# Fitting a minibinder to an exposed strand edge on dihydroneopterin aldolase

This site on 7,8-dihydroneopterin aldolase from Alphaproteobacteria poses a mixed chemical problem. Leucines and prolines lie beside charged side chains and exposed backbone, so a binder has to cover greasy surface without leaving polar groups stranded.

Target sequence: MAITRIFIRNLELLARIGIHGHEQGMPQPVRINVDLEAEASPRQDSVEEVVDYETIANGIRDIIADGHINLAETLAERIAAKCLADARVSKARIRVEKLHALQGAEAAGVEIERP

Starting minibinder, 94 residues: EEEEFDIRDNPREFAYALYEAGEEFGIDDDRFFQYLFRHGRRNGGRLSLDTLKDAYEEFAARYDSDYRDDADRAIRFLEAFFERLMENRRRRRQ

Every structure and binding outcome here is computed, and none comes from a measurement. A script picks the mutations and applies them to the running best. I always label target residues as such, and the rest belong to the binder.

## 1. R12L, Y16V, F37W

Judged against the running best, R12L with Y16V and F37W confers greatly diminished predicted binding. In the starting design, R12 on helix 1 hydrogen-bonds to target Q28 and the backbone of target L99 and H100. Y16 rests on target M26, while F37 on helix 2 covers target E12, L13 and L14. The variant cannot be placed reliably, so its new contacts are unknown.

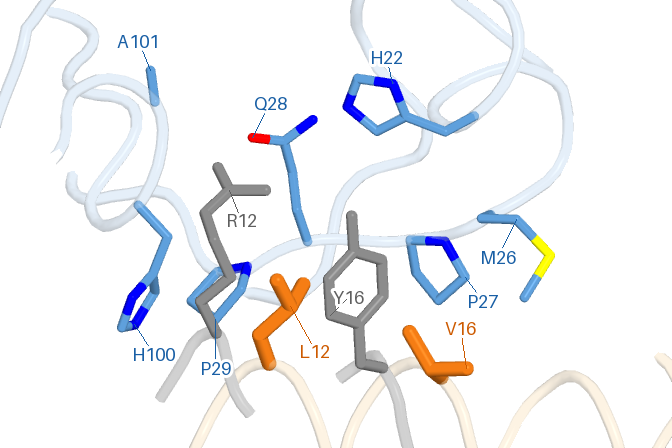
R12L and Y16V near target M26, Q28 and H100, with old side chains gray, new ones orange and target residues blue. Only one of the repeated predictions is pictured each time, with dashes for its possible hydrogen bonds; the text goes by what most predictions agree on, which may be fewer bonds.

## 2. R12H, D28L, Q34G

Here's my read on R12H, D28L and Q34G: probably a large loss in predicted affinity. No dependable complex emerges. Besides shortening residue 12, the mutations remove the loop carboxylate that pairs with target R16 and the amide that bonds to target L14's backbone. Any of these could matter.

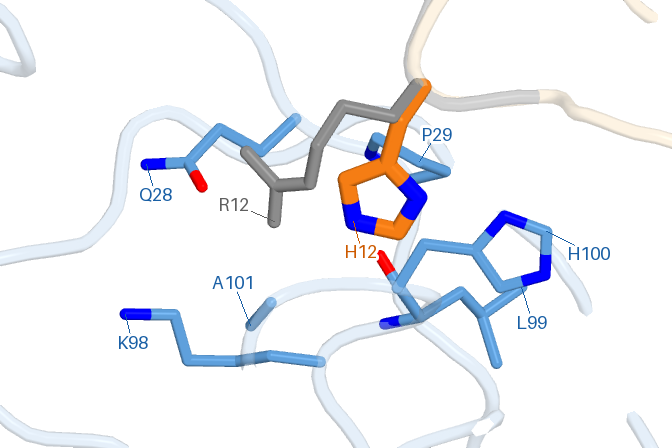
R12H, overlaid on the earlier design's pose, near target Q28, L99 and H100.

## 3. F33I, F37E

Under the F33I and F37E variant, interaction with the target is expected to be strongly disfavoured. F33 only grazes the target, so I suspect F37E, which puts an acid where a ring lay against target E12. The modelled placement is too uncertain to confirm repulsion.

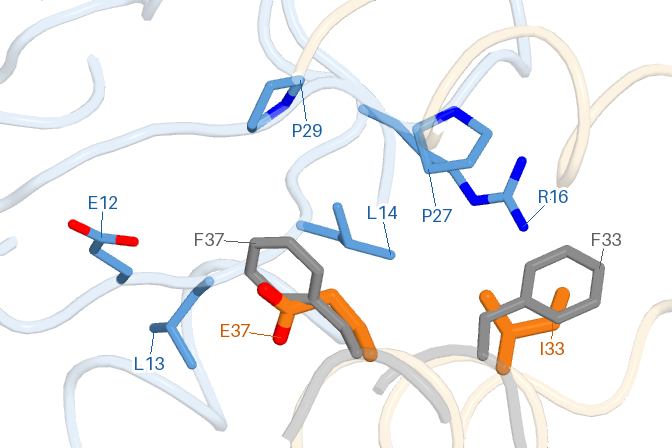
F37E and F33I, overlaid on the earlier design's pose, near target E12, L14 and R16.

## 4. D9I, F37L

For D9I with F37L, the computed call on binding is strongly unfavorable. Loop residue D9 merely brushes target H100, which again points toward position 37. Leucine may cover the strand less well than a flat ring, though there is no trustworthy complex to inspect.

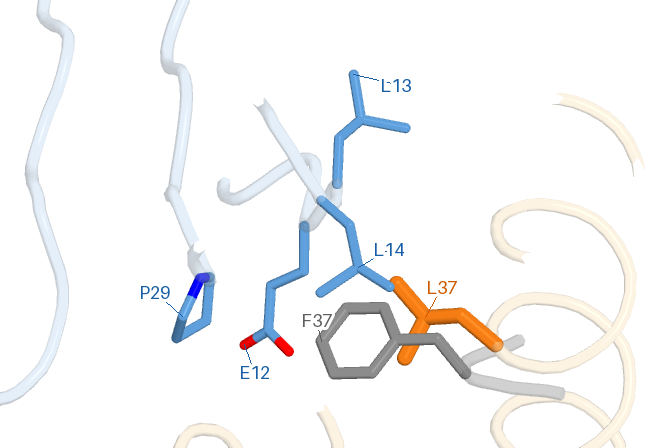
F37L beside target E12, L13 and L14.

## 5. F14T, Y16F, Y19F

Against the running best, F14T with Y16F and Y19F confers much weaker predicted binding. Y16 and Y19, which lie along the target loop from G25 to P27, lose their hydroxyls. F14 hardly reaches target L14 but might support the binder's fold. With no reliable pose, I can't separate these effects.

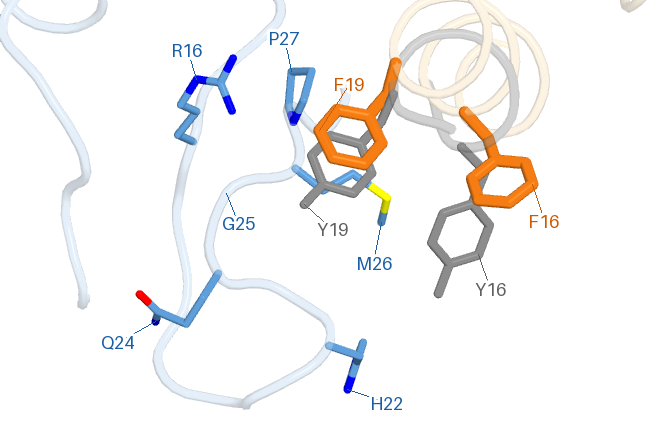
Y19F and Y16F beside target G25, M26 and P27.

## 6. D28T, D30I

My read on D28T with D30I: probably a gain in modelled affinity. Both aspartates give up salt bridges to target R16. T28 instead makes a backbone hydrogen bond with that arginine, I30 on helix 2 nestles against target A15, R16 and A65, and F33 now reaches target P27. Burying nonpolar surface plausibly pays more here than exposed charge pairs do. Both mutations carry forward.

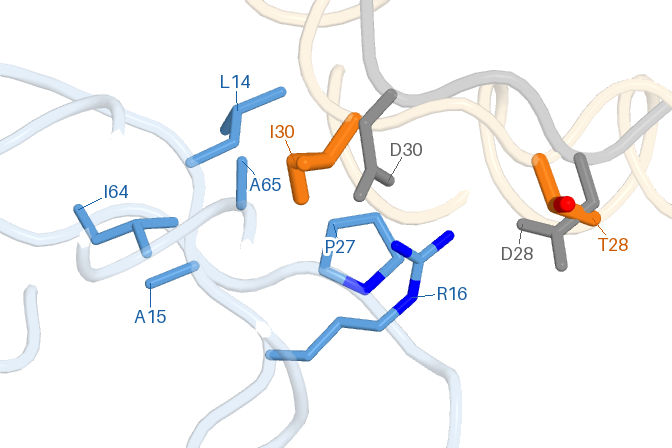
D30I and D28T near target A15, R16 and A65.

## 7. Y19H, Q34N, F37Y

With Y19H, Q34N and F37Y, interaction is predicted to be favoured. H19 hydrogen-bonds to the backbone of target G25, where tyrosine only packed, and binder A15 gains contact with target P27. N34 preserves the bond to target L14's backbone, and Y37 covers the same stretch of strand as F37. The new loop contacts may explain the gain, but no mutation is isolated. All three join the running best.

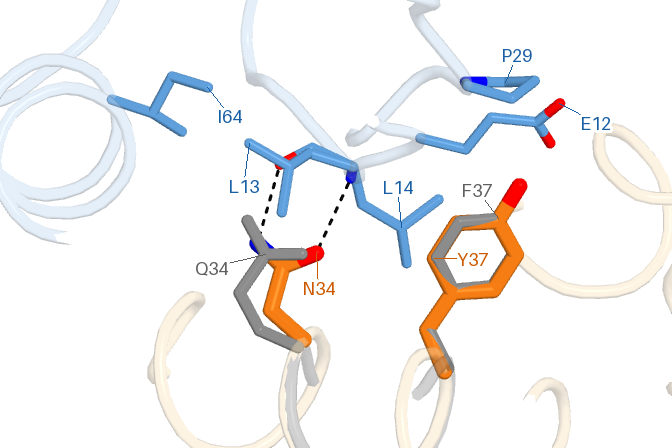
F37Y and Q34N along target E12, L13 and L14.

## 8. F14W, I30Y, R41K

Evaluated for binding, F14W with I30Y and R41K gets a strongly unfavorable prediction. K41 keeps arginine's salt bridge to target E12, Y30 additionally reaches target P27, and R31 pairs with target D62. However, W14 largely loses contact with target L14, and R12 lets go of target Q28, P29 and L99. The bigger rings may push helix 1 out of position.

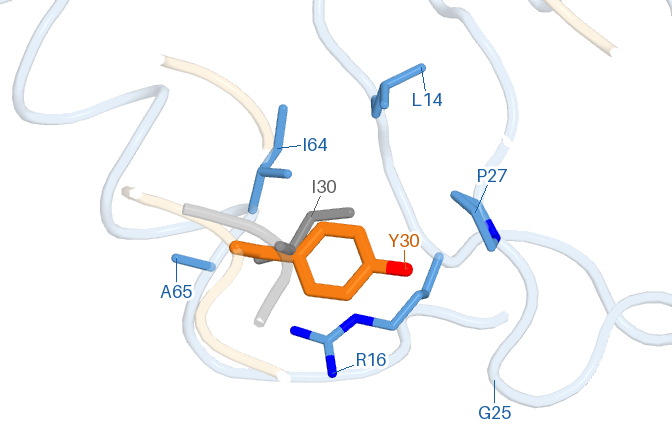
I30Y among target L14, R16, P27 and A65.

## 9. R38Q, R41L, A74V

Judged against the running best, R38Q with R41L and A74V confers improved predicted binding. R38 on helix 2 sits near target R61, a like charge. Q38 presumably relieves that repulsion, while bonding to target E12's backbone and touching target L13. L41 still rests on target E12, whose salt bridge passes to loop residue R8, and R31 pairs with target D62. V74 on helix 4 makes no lasting target contact. All three are kept.

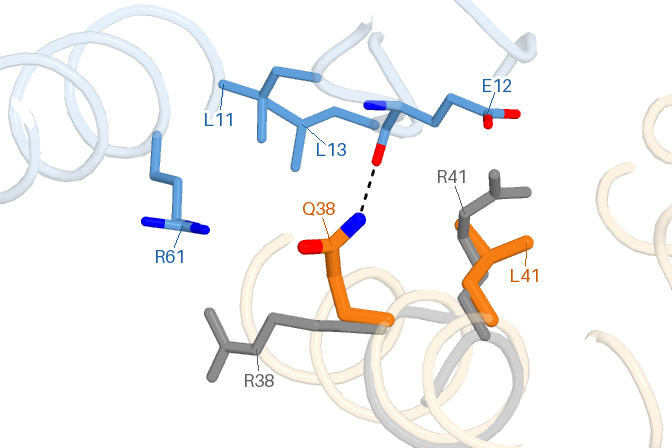
R38Q and R41L near target E12, L13 and R61.

## 10. P11S, A15V

Here's my read on P11S with A15V: probably no real difference in predicted affinity. S11 trades proline's packing on target P29 and H100 for a hydrogen bond to that histidine. V15 only skims target P27, where alanine sat snugly, and R12 and F14 shed contacts. The new bond may offset these losses. The running best stays.

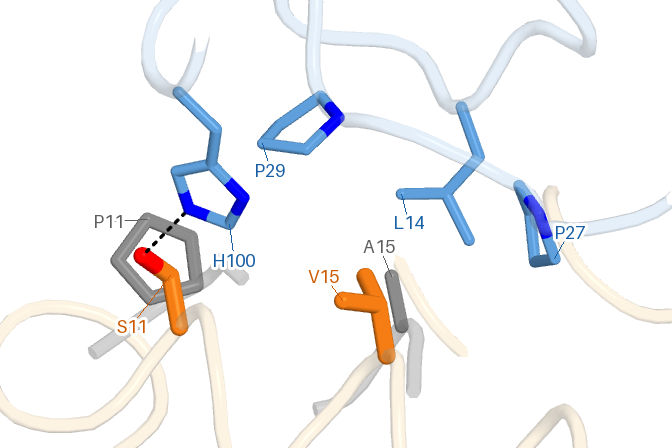
A15V and P11S near target P27, P29 and H100.

## 11. R12L, Y37R

Under the R12L and Y37R variant, interaction is expected to be disfavoured. L12 touches target H100 but cannot reproduce arginine's hydrogen bonds. R37 gains a salt bridge and a backbone bond to target E12, while R8 and Q38 lose theirs, so it seems mainly to displace existing partners.

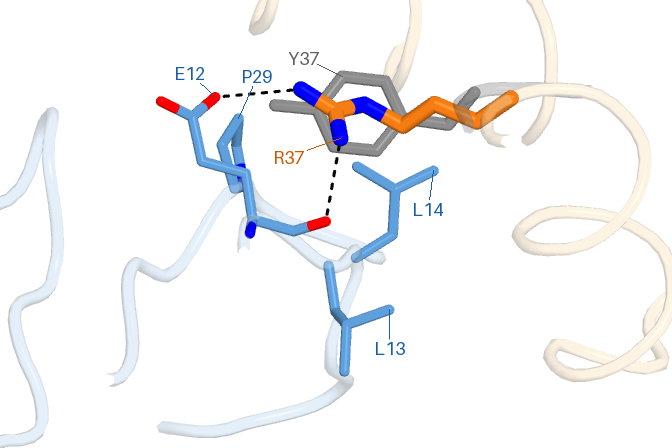
Y37R beside target E12, L13 and L14.

## 12. P11E, L18Y, Q38M

The computed call on P11E, L18Y and Q38M is strongly unfavorable for binding. Methionine lacks the amide that bonds to target E12's backbone, glutamate brings charge where proline met target P29, and tyrosine enlarges a helix 1 residue that scarcely meets target L14. No credible pose is available to show which matters.

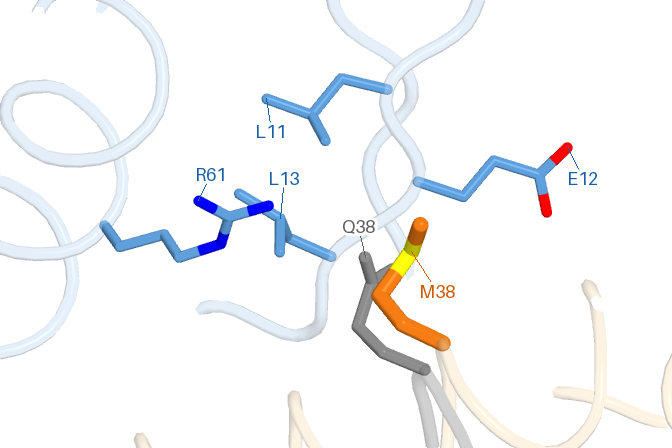
Q38M near target E12, L13 and R61.

## 13. F14W, F33K, Y37A

Compared with the running best, F14W with F33K and Y37A confers sharply diminished predicted binding. The original rings contact target L14, P27 and the E12 to L14 strand, respectively. Stripping Y37 to a methyl group is a plausible cause, but F14W also appears in variant 8, and the new binding geometry is unresolved.

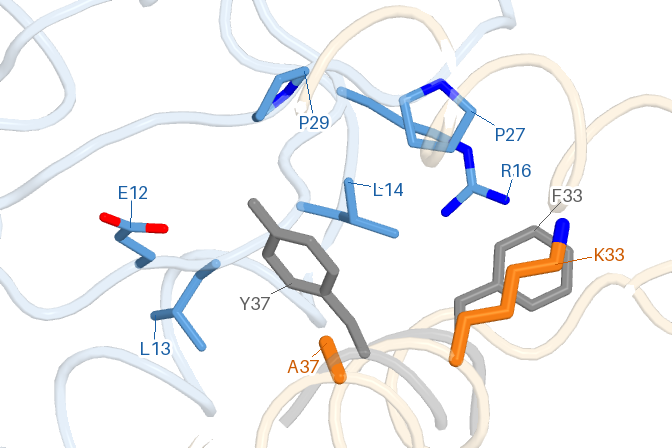
Y37A and F33K near target E12, L14 and P27.

## 14. R12K, I30L, F33G

My read on R12K, I30L and F33G: probably little change in computed affinity. K12 loses the bond to target Q28 but still lies on target P29 and H100, bonding to the backbone of target H100 instead of L99. L30 covers much the same patch as isoleucine. G33 gives up target P27, suggesting that the ring is dispensable in this setting. None is carried forward.

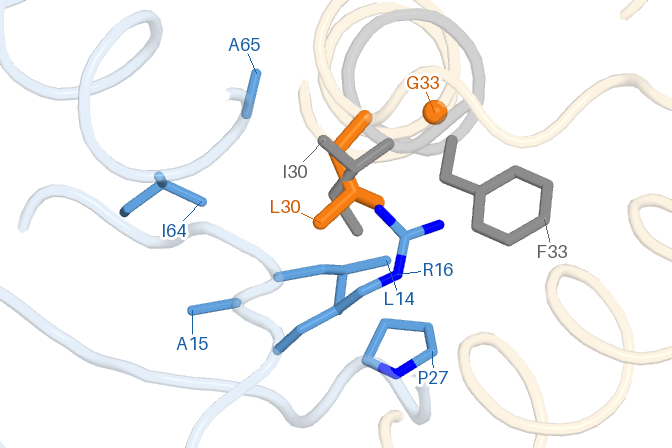
I30L and F33G near target L14, R16, P27 and A65.

## 15. H19Y, F33W

With H19Y and F33W, interaction is predicted to be essentially unaffected. Y19 returns to packing against target G25 without the hydrogen bond, W33 holds target P27 as phenylalanine does, and I30 slips off target L14. This cautions against crediting histidine alone for variant 7. The running best is unchanged.

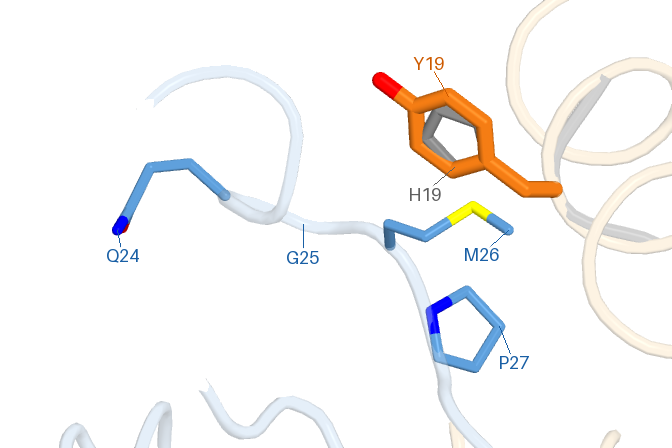
H19Y beside target G25, M26 and P27.

## 16. R12F, Y37R

Evaluated for binding, R12F with Y37R gets a strongly unfavorable prediction. F12 leans on target M26 and H100 without arginine's hydrogen bonds. R37 again takes over R8's salt bridge to target E12, while Q38 and L41 lose their strand packing. As in variant 11, nonpolar contact at 12 and a charge pair at 37 look like a poor combined trade.

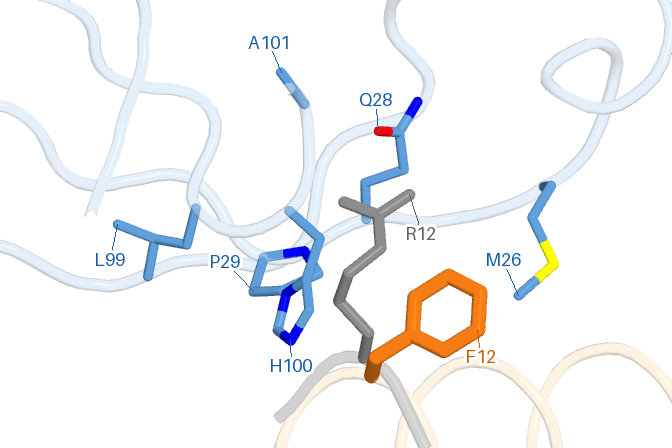
R12F among target M26, Q28 and H100.

## 17. P11A, L41W

Judged against the running best, P11A with L41W confers no appreciable change in predicted binding. A11 keeps target P29 but loses target H100. W41 rests on target E12 as leucine does, although R8's salt bridge disappears. Both positions seem fairly tolerant, and neither mutation is kept.

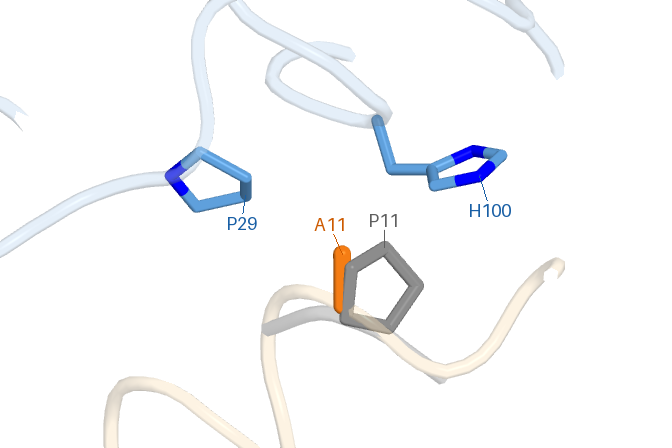
P11A beside target P29 and H100.

## 18. H19L, T28D, I30Q

Here's my read on H19L, T28D and I30Q: probably a large loss in predicted affinity. D28 restores the salt bridge to target R16. Q30 bonds to target L14's backbone but abandons isoleucine's packing on target L14, R16 and I64. L19 loses the bond to target G25, and R12 and F33 also lose contacts. This fits a preference for aliphatic packing at 30, without isolating it.

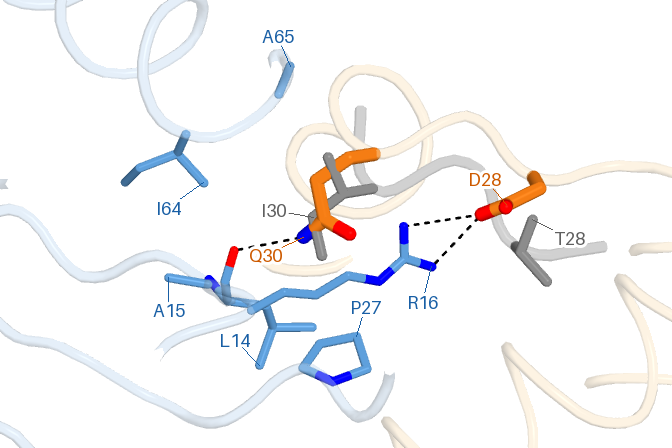
I30Q and T28D near target L14, R16, I64 and A65.

## What this target wants

The best design overall is variant 9, with far better predicted binding than the start. It carries Y19H, D28T, D30I, Q34N, F37Y, R38Q, R41L and A74V.

Final sequence: EEEEFDIRDNPREFAYALHEAGEEFGITDIRFFNYLYQHGLRNGGRLSLDTLKDAYEEFAARYDSDYRDDADRVIRFLEAFFERLMENRRRRRQ

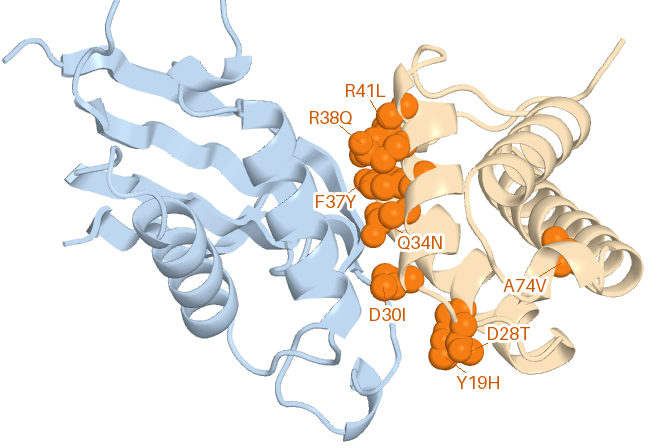
The final complex, with the target pale blue, the binder pale orange and side chains changed from the start as orange spheres.

On helix 1, the predictions favor arginine or lysine at 12, able to lie across target P29 and H100 while bonding to nearby backbone. F14 meets target L14, and rings at 16 and 19 cover the loop around target M26.

On helix 2, they favor isoleucine or leucine at 30, between target L14 and A65, and tyrosine or phenylalanine at 37, over the strand. Neutral amides at 34 and 38 satisfy that strand's backbone, while R8 and R31 pair with target E12 and D62. Positions 11, 33 and 41 allow some variety.

The predictions argue against nonpolar residues at 12, polar or aromatic residues at 30, tryptophan at 14 or 37, loss of the ring at 37, and positive charge at 38 beside target R61. Because every variant combines mutations, each of these preferences remains an inference.